The target is a small secreted protein from Dothideomycetes, possibly a single domain of it.

Target sequence: MHLSISAFAVLSLSSLITAQTCDTSNNTLYLTAPALVTTPQNTSTIQCWRLRNPFLISTTAGITGSRALNLGNVTDLSYVVQPPRFEGGLHNAPVPQIVQLLAGLAHITLPQDPSRELWLYGGKGGLLFAADLTGEGHVTTYPSDQETVTITAPFEGGVIPEYEVINEGPCTGRQTFV

Starting minibinder sequence: MTEKEFLREAARRLAEVLKSPEGRRAIREFLEELGIDPEPFASLPAEEAARAIVKTVFQHQPEEAFAELLRRFVYPQ

Computed backbone of the complex, before any changes:
């Protein structure tokens, strides 16, 4: 094919260079998840957090070659089962903690504007960083006919991993692992 | 139209699909394709289920999955 090899080569090189640049950025993965925080106005809000440390390739036996992220030390782990249609009411996070739904459905709303809401389900969409330790708090309901099962893991010493707020409100789209 | 208004309209349309057994089955299969257990959503009234599903897919799934929800159920051809 001799149809302007130079012209195709120029376009192909530009496209290839652009594609290669994009591909190298895709090898670094970060964890994103919703969080509850207390605002300066002493109310709860929802944020999307991205942890600053990226996933690393693990050398740990059993998960060698997998992407892993150390979230720090935790204490006082709890396994919590809410009955069907449980209403958790208005409350704050008792300590900075990881919350992970294993099964069921949770609905979090903010008292000042109930349209500001977060849904969590058992699985990848069940991860929450809860840190609204003071102020008005948030409302949680568990509206399904099934039990909701949750692990709560307080951060040891209240030490939250370093993060950046990438937007106000819940996370959107399929960010790294939520 | 704001994002809030858009999501509310999408939920309204999805609720209509959930009112039929065929629609509920199709949406269950869609959630299963995404790795989402459909049982908690199946126990909700159609309007609440639709809001929960729209928000869940919007908040926790790739944009392509949300676009597919819209294409299959909200604005079918």
């Amino acid at each position: 094919m001799h149809l302007s090899i130079s012209a195709f080569a120029v376009l192909s090189l530009s496209s290839l260079i652009t594609a290669q640049t994009c591909d190298t950025s895709n090898n670094t993965l970060y964890l994103t998840a919703p969080a509850l925080v207390t605002t300066p106005q002493n109310t709860s809000t929802i944020q999307c957090w991205r942890l600053r440390n990226p996933f690393l390739i693990s050398t740990t036996a059993g998960i060698t070659g997998s992407r892993a992220l150390n979230l720090g030390n935790v204490t006082d782990l709890s396994y919590v089962v809410q009955p069907p249609r449980f209403e958790g009411g208005l409350h704050n996070a008792p300590v900075p903690q990881i919350v992970q739904l294993l099964a069921g459905l949770a609905h979090i709303t903010l008292p000042q504007d109930p349209s500001r809401e977060l849904w969590l389900y058992g699985g990848k969409g069940g991860l929450l960083f809860a840190a609204d330790l003071t102020g008005e708090g948030h409302v949680t309901t568990y509206p399904s006919d099934q039990e909701t099962v949750t692990i709560t893991a307080p951060f040891e010493g209240g030490v939250i991993p370093e993060y950046e707020v990438i937007n106000e409100g819940p996370c959107t789209g399929r960010q790294t692992f939520v | 139209m704001t994002e809030k208004e858009f999501l509310r309209e999408a939920a309204r349309r999805l609720a209509e699909v959930l009112k039929s057994p065929e629609g509920r089955r199709a949406i269950r299969e869609f959630l299963e394709e995404l790795g989402i257990d459909p049982e908690p959503f199946a126990s909700l009234p159609a309007e609440e289920a639709a809001r929960a599903i729209v928000k869940t897919v919007f908040q926790h799934q790739p944009e392509e999955a949300f676009a597919e929800l819209l294409r299959r159920f909200v604005y079918p051809q």

All structures and binding outcomes described here were predicted by computation, and none was measured in an assay.

## Step 1: E39T

With E39T, the binder was strongly disfavored by the calculation. Glu39, in its third helix, had only grazed the target's Gln146, yet the threonine variant could not be placed reliably on the target. So faint a contact does not explain the loss, though β-branched threonine may suit a helix less well than glutamate.

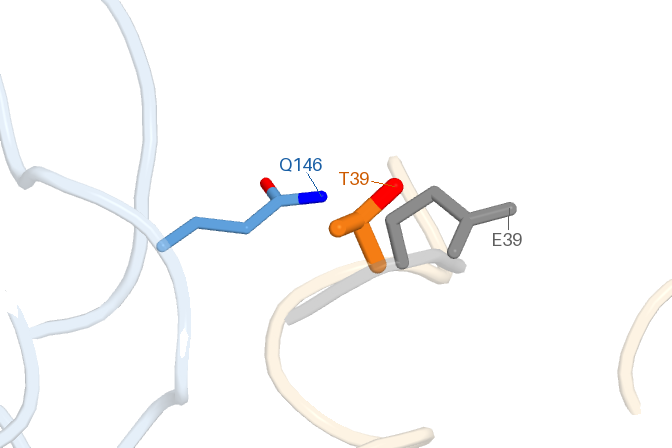
E39T overlaid on the earlier pose near Gln146, with the old side chain in gray, the new one in orange and target residues in blue. Throughout, dashed lines are the polar contacts of just the one model drawn; the text follows the consensus of the predictions, so the two can differ.

## Step 2: P62I

The P62I variant was a much poorer predicted binder than the starting design. Pro62, in the loop before the binder's fifth helix, lay at the edge of contact with the target's Gly173. With isoleucine, no dependable binding arrangement emerged. Proline restricts the backbone, so its role may have been to shape this loop.

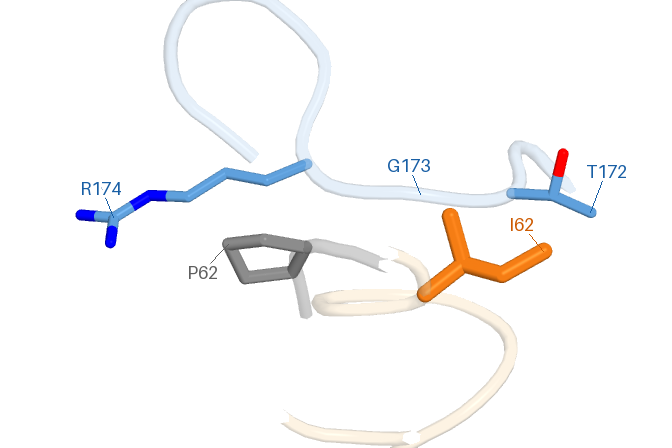
P62I overlaid on the earlier pose, with the target's Thr172, Gly173 and Arg174.

## Step 3: L44R

L44R was far inferior by the score. The binder's loop residue Leu44 had rested against the target's Pro143, and arginine left the modelled complex uncertain. A long, charged side chain is probably a poor partner for that nonpolar ring.

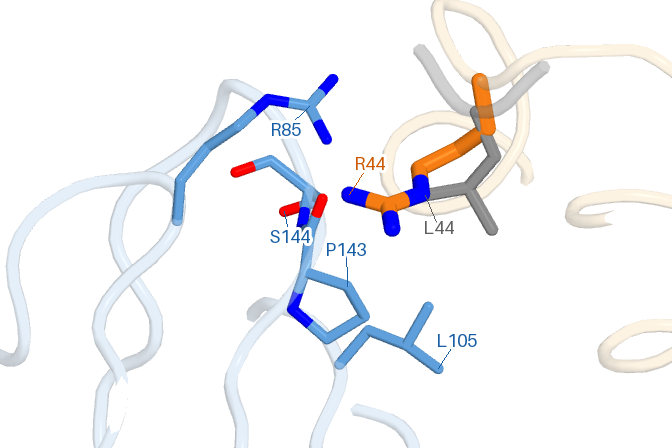
L44R overlaid on the earlier pose, with the target's Arg85, Leu105, Pro143 and Ser144.

## Step 4: Q61Y

After Q61Y, the design was expected to be a much weaker binder. Gln61, in a binder loop, had formed a hydrogen bond to the target's Tyr121. Tyrosine also made such a bond and added packing against the same residue, so the contacts do not account for the decline. A fuller interface need not be a better one.

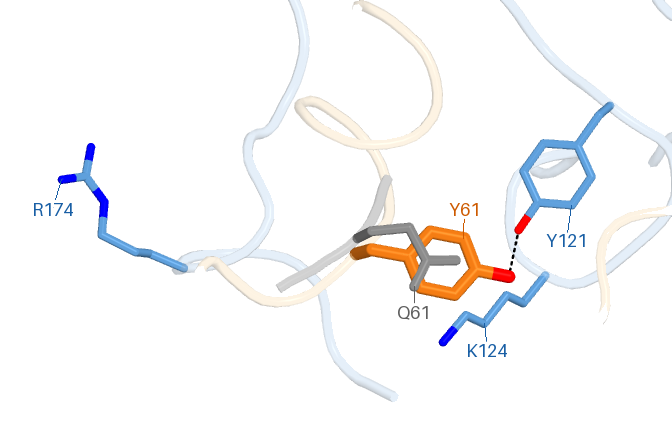
Q61Y beside the target's Tyr121, Lys124 and Arg174.

## Step 5: P40M

P40M gave a poorer predicted binder. Pro40, in the binder's third helix, had nestled against the target's Gly104 and Leu105. Methionine kept Gly104, traded Leu105 for Tyr121 and made a backbone hydrogen bond to Ser144.

Elsewhere, the binder's Ser43 moved its hydrogen bond from the backbone of Asp145 to the side chain, and its Phe58 lost a backbone hydrogen bond with Gly173. The compact proline ring seems to fit this spot better.

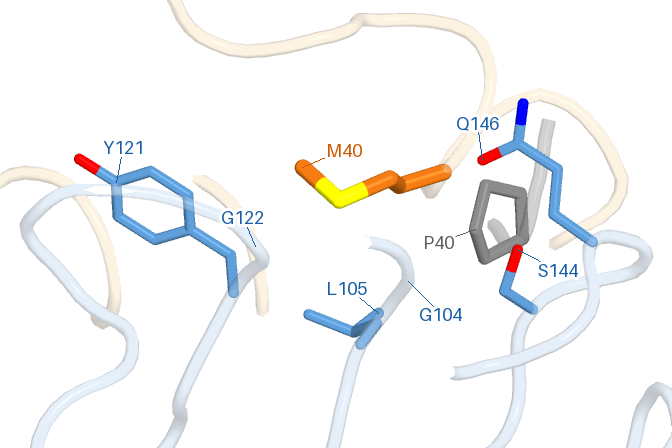
P40M among the target's Gly104, Leu105, Tyr121 and Ser144.

## Step 6: Q61S

Q61S was heavily disfavored by the calculation. Where the binder's Gln61 had hydrogen-bonded to the target's Tyr121, the shorter serine gave no trustworthy model of the complex. Since tyrosine had also fared badly, hydrogen-bonding ability alone appeared insufficient, and glutamine's particular length and shape may matter.

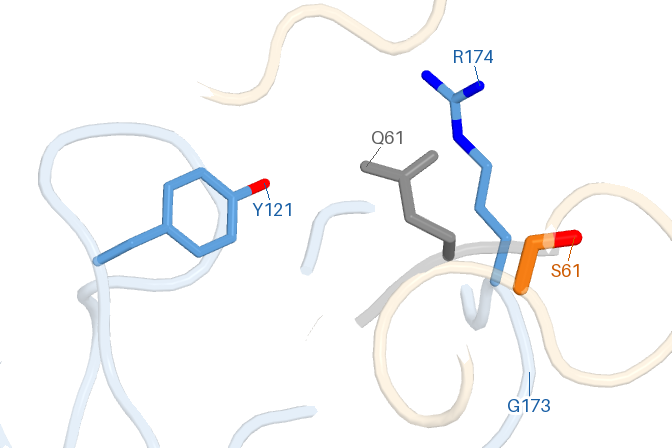
Q61S overlaid on the earlier pose, with the target's Tyr121, Gly173 and Arg174.

## Step 7: L44Q

The mutation L44Q made the design a far poorer predicted binder. Glutamine replaced the leucine that lay against the target's Pro143, and the binder's placement again became uncertain. With both a charged and a neutral polar residue disfavored, position 44 appeared to need hydrophobic character.

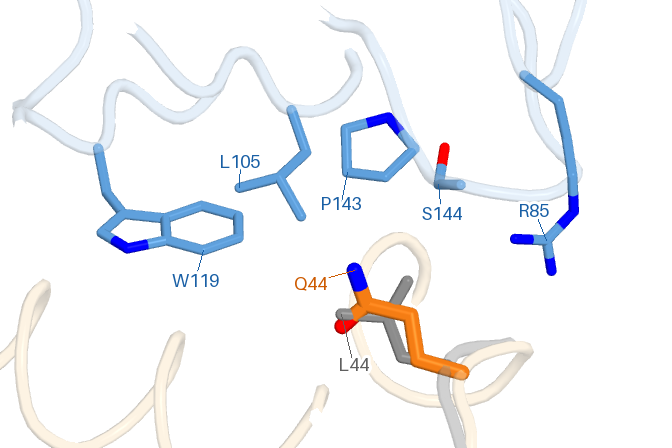
L44Q overlaid on the earlier pose, with the target's Leu105, Trp119, Pro143 and Ser144.

## Step 8: I36A

I36A proved greatly inferior by the score. Ile36, in a binder loop, had leaned on the target's Tyr121. Alanine still touched that residue, and the binder's Phe41 now reached it too. However, a methyl group covers much less of an aromatic ring than isoleucine does, which may explain the loss.

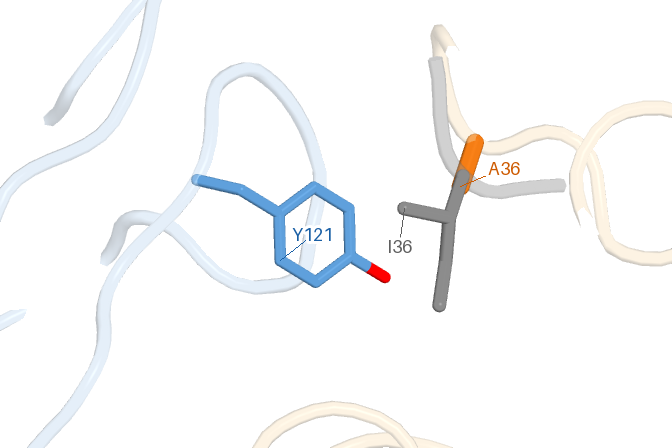
I36A next to the target's Tyr121.

## Step 9: A52F

The A52F variant was expected to be a far weaker binder. Ala52, in the binder's fourth helix, had sat against the target's Trp119. Phenylalanine reached Leu105 and Pro143 as well, but the binder shifted on the target.

The binder's Glu48 gained a salt bridge with Arg85, its Lys55 packed against Glu117, and its Ser43 again switched to the Asp145 side chain. Meanwhile, Lys4 lost its hydrogen bond to the target's Ser115, and Pro40 left Leu105. The ring was probably too large for the space.

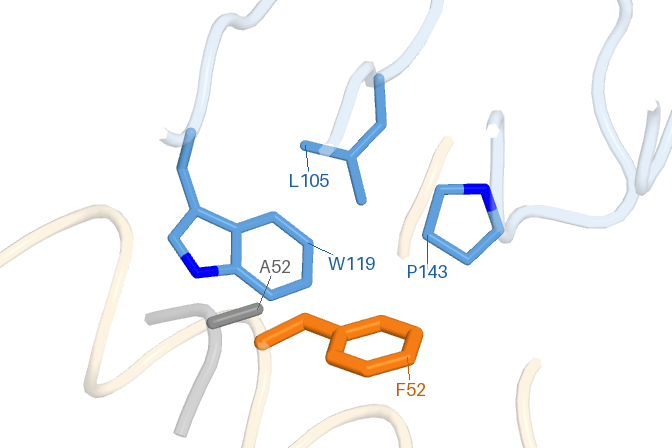
A52F with the target's Leu105, Trp119 and Pro143.

## Step 10: F58H

F58H was sharply disfavored by the calculation. Phe58, in the binder's fourth helix, had lain against the target's Thr172 and shared a backbone hydrogen bond with Gly173. The smaller, more polar histidine left the binder without a convincing position, suggesting that this design relied on the nonpolar ring. The starting sequence was still the working design.

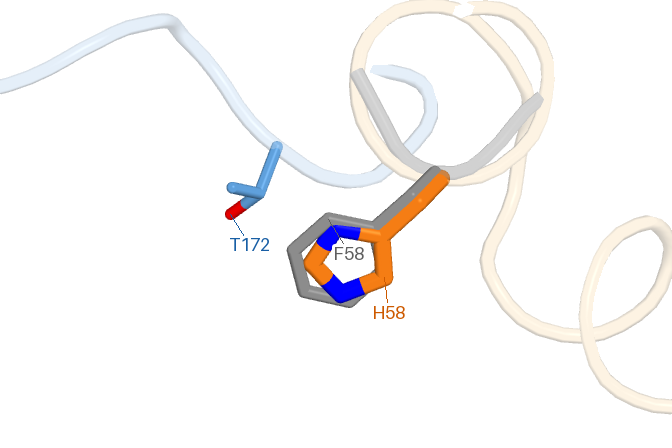
F58H overlaid on the earlier pose, beside the target's Thr172.

## Step 11: K4T

K4T yielded a better predicted binder and became the working design. Lys4, in the binder's first helix, had hydrogen-bonded to the target's Ser115, whereas threonine made no persistent target contact in this model. The binder's Pro40 gained contact with Gln146. These changes do not clearly explain the gain, though holding a long, flexible lysine in place may have cost more than its hydrogen bond returned.

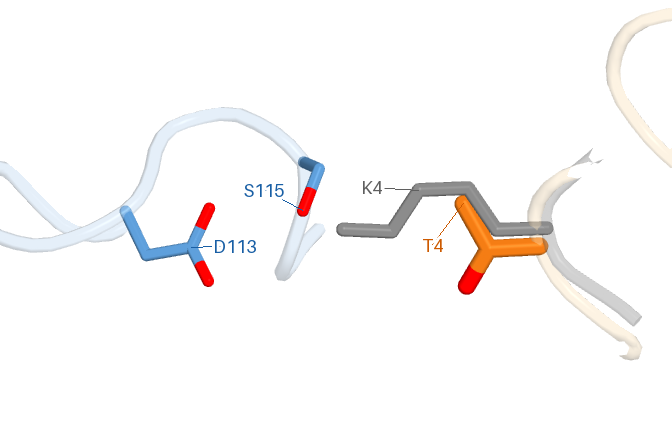
K4T near the target's Asp113 and Ser115.

## Step 12: P40A

Adding P40A made the design inferior by the score. Alanine gave up the proline's packing against the target's Gly104, Leu105 and Gln146, and made a backbone hydrogen bond to Ser144 instead. The binder's Asp37 gained a hydrogen bond to Gln146, and its Arg51 recovered a salt bridge with Glu117 seen in the starting design. Both replacements for Pro40 had lost Leu105, pointing to the value of that contact or of proline's rigidity.

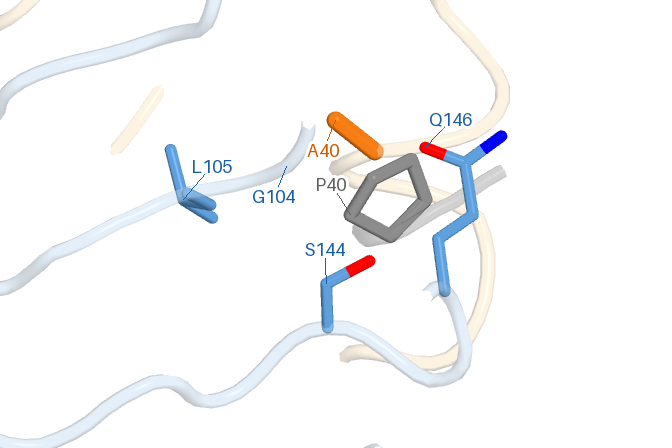
P40A with the target's Gly104, Leu105, Ser144 and Gln146.

## Step 13: K55D

K55D left the design about level by the score and was not kept. Lys55, in the binder's fourth helix, had formed a salt bridge with the target's Glu117 and lain along Trp119. Aspartate retained contact with Trp119 but put a negative charge near Glu117. The binder's Arg8 and Arg51 both gained salt bridges to that glutamate, perhaps offsetting the repulsion. The lysine's charge appeared dispensable.

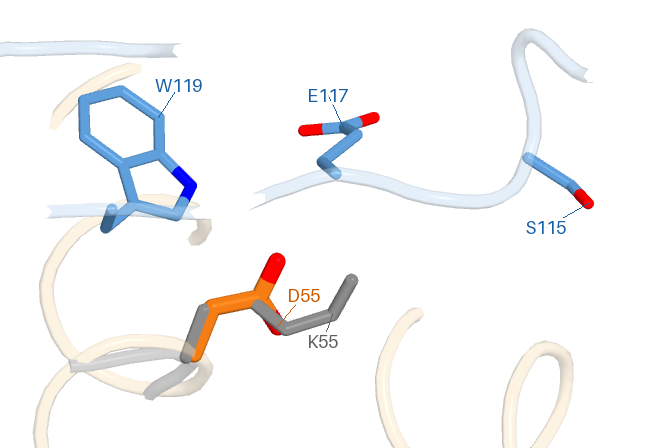
K55D with the target's Ser115, Glu117 and Trp119.

## Step 14: E39P

With E39P, the design was expected to be a much weaker binder. Glu39 had little contact with the target's Gln146, yet proline, like threonine, left the complex poorly defined. Both residues can disturb a helix, so the cause may lie in the binder's own backbone.

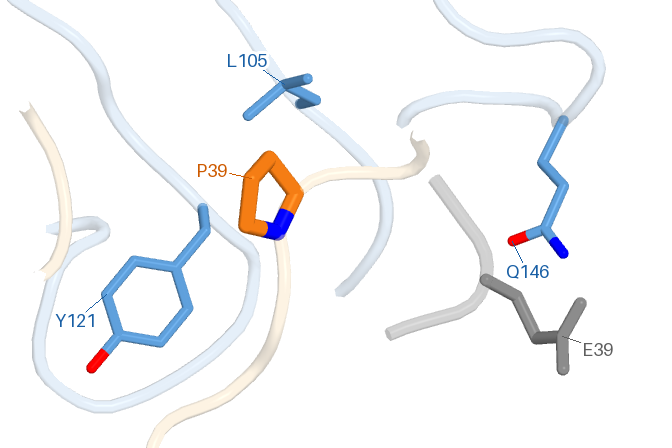
E39P overlaid on the earlier pose, with the target's Leu105, Tyr121 and Gln146.

## Step 15: K55F

K55F was favored by the calculation and joined K4T in the working design. Phenylalanine gave up the lysine's salt bridge and packed against both Glu117 and Trp119 of the target, while the binder's Arg51 paired with Glu117. That pairing had also appeared with aspartate at position 55, without a gain, so the benefit probably came from the aromatic ring's packing.

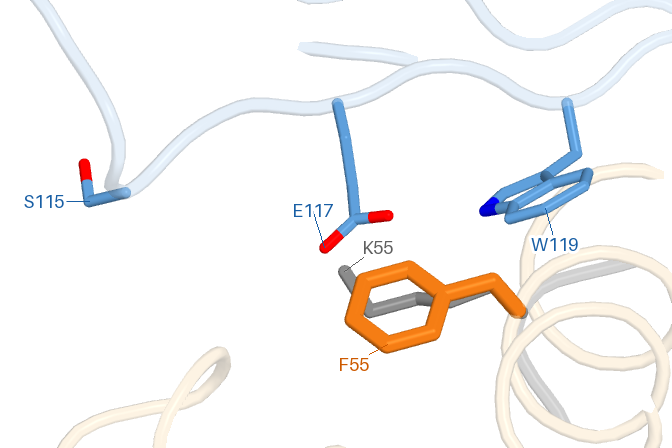
K55F with the target's Ser115, Glu117 and Trp119.

## Step 16: E48K

The E48K variant was neither favored nor disfavored by the calculation, and the working design stayed as it was. Glu48, in the binder's fourth helix, had only brushed the target's Pro143, and lysine was similarly marginal to Pro143 and Trp119. Charge seemed to matter little at this peripheral position.

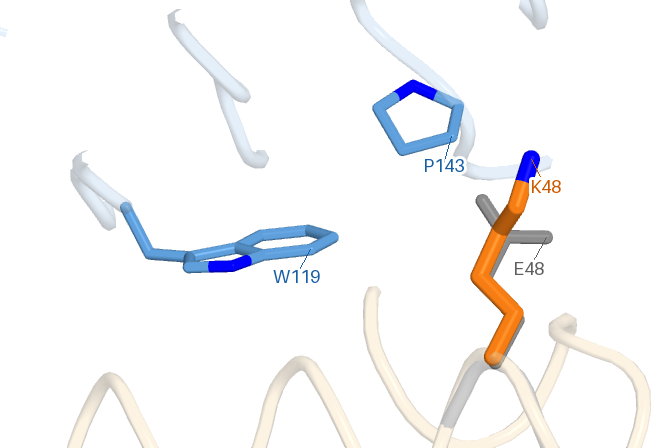
E48K near the target's Trp119 and Pro143.

## Step 17: F58H

F58H, now made on the K4T/K55F design, was an equally good predicted binder, or nearly so, and was not carried forward. Histidine rested against the target's Thr172 as phenylalanine had. The same mutation had been very costly in step 10, so the improved interface may have depended less on this position. A mutation's effect can change with its background.

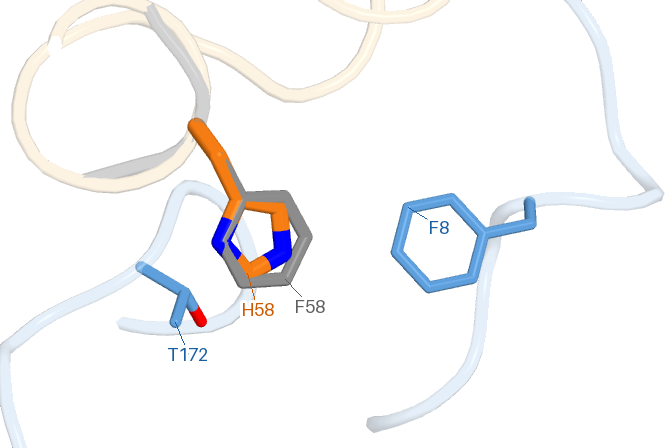
F58H beside the target's Phe8 and Thr172, with the earlier binder overlaid on the new pose.

## The final design

The best design carried K4T/K55F and was a far better predicted binder than the starting sequence, with a confidently modelled interface.

Final sequence: MTETEFLREAARRLAEVLKSPEGRRAIREFLEELGIDPEPFASLPAEEAARAIVFTVFQHQPEEAFAELLRRFVYPQ

In this model, the binder's Thr4 did reach the target, touching Ser115 and hydrogen-bonding to its backbone. The binder's Arg8 formed a hydrogen bond to the backbone of Pro114 and joined Arg51 in pairing with Glu117.

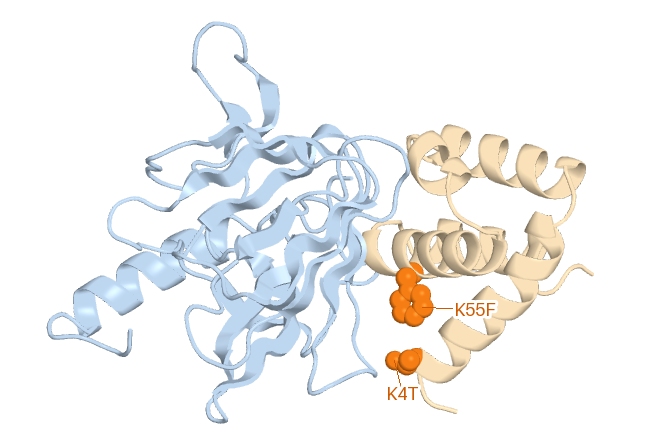
The final complex, with the target in pale blue, the binder in pale orange and the mutated side chains as orange spheres.

## What the predictions favor

The predictions favored a binder that covers the target's strand residues Trp119 and Tyr121 with well-fitted side chains. Against Trp119, that meant a small Ala52 and an aromatic Phe55. Around Tyr121, it meant a bulky, nonpolar Ile36 and the hydrogen bond from Gln61. The binder's Thr56, Gln59 and His60 also lined this strand, the last two bonding to its backbone, but were never varied.

Nearby, the calculations preferred Pro40 against the target's Gly104 and Leu105, and a hydrophobic Leu44 against Pro143. Threonine was favored over lysine at position 4, and arginines could supply the charge opposite Glu117. Position 48 accepted either charge, while position 58, facing Thr172, accepted histidine only in the improved design.

The changes to avoid were a large ring at position 52, polar residues at 44, trimming Ile36, and the tested replacements for Pro40 and Gln61. The predictions also favored keeping Glu39 and Pro62, which made little contact with the target but may support the binder's shape.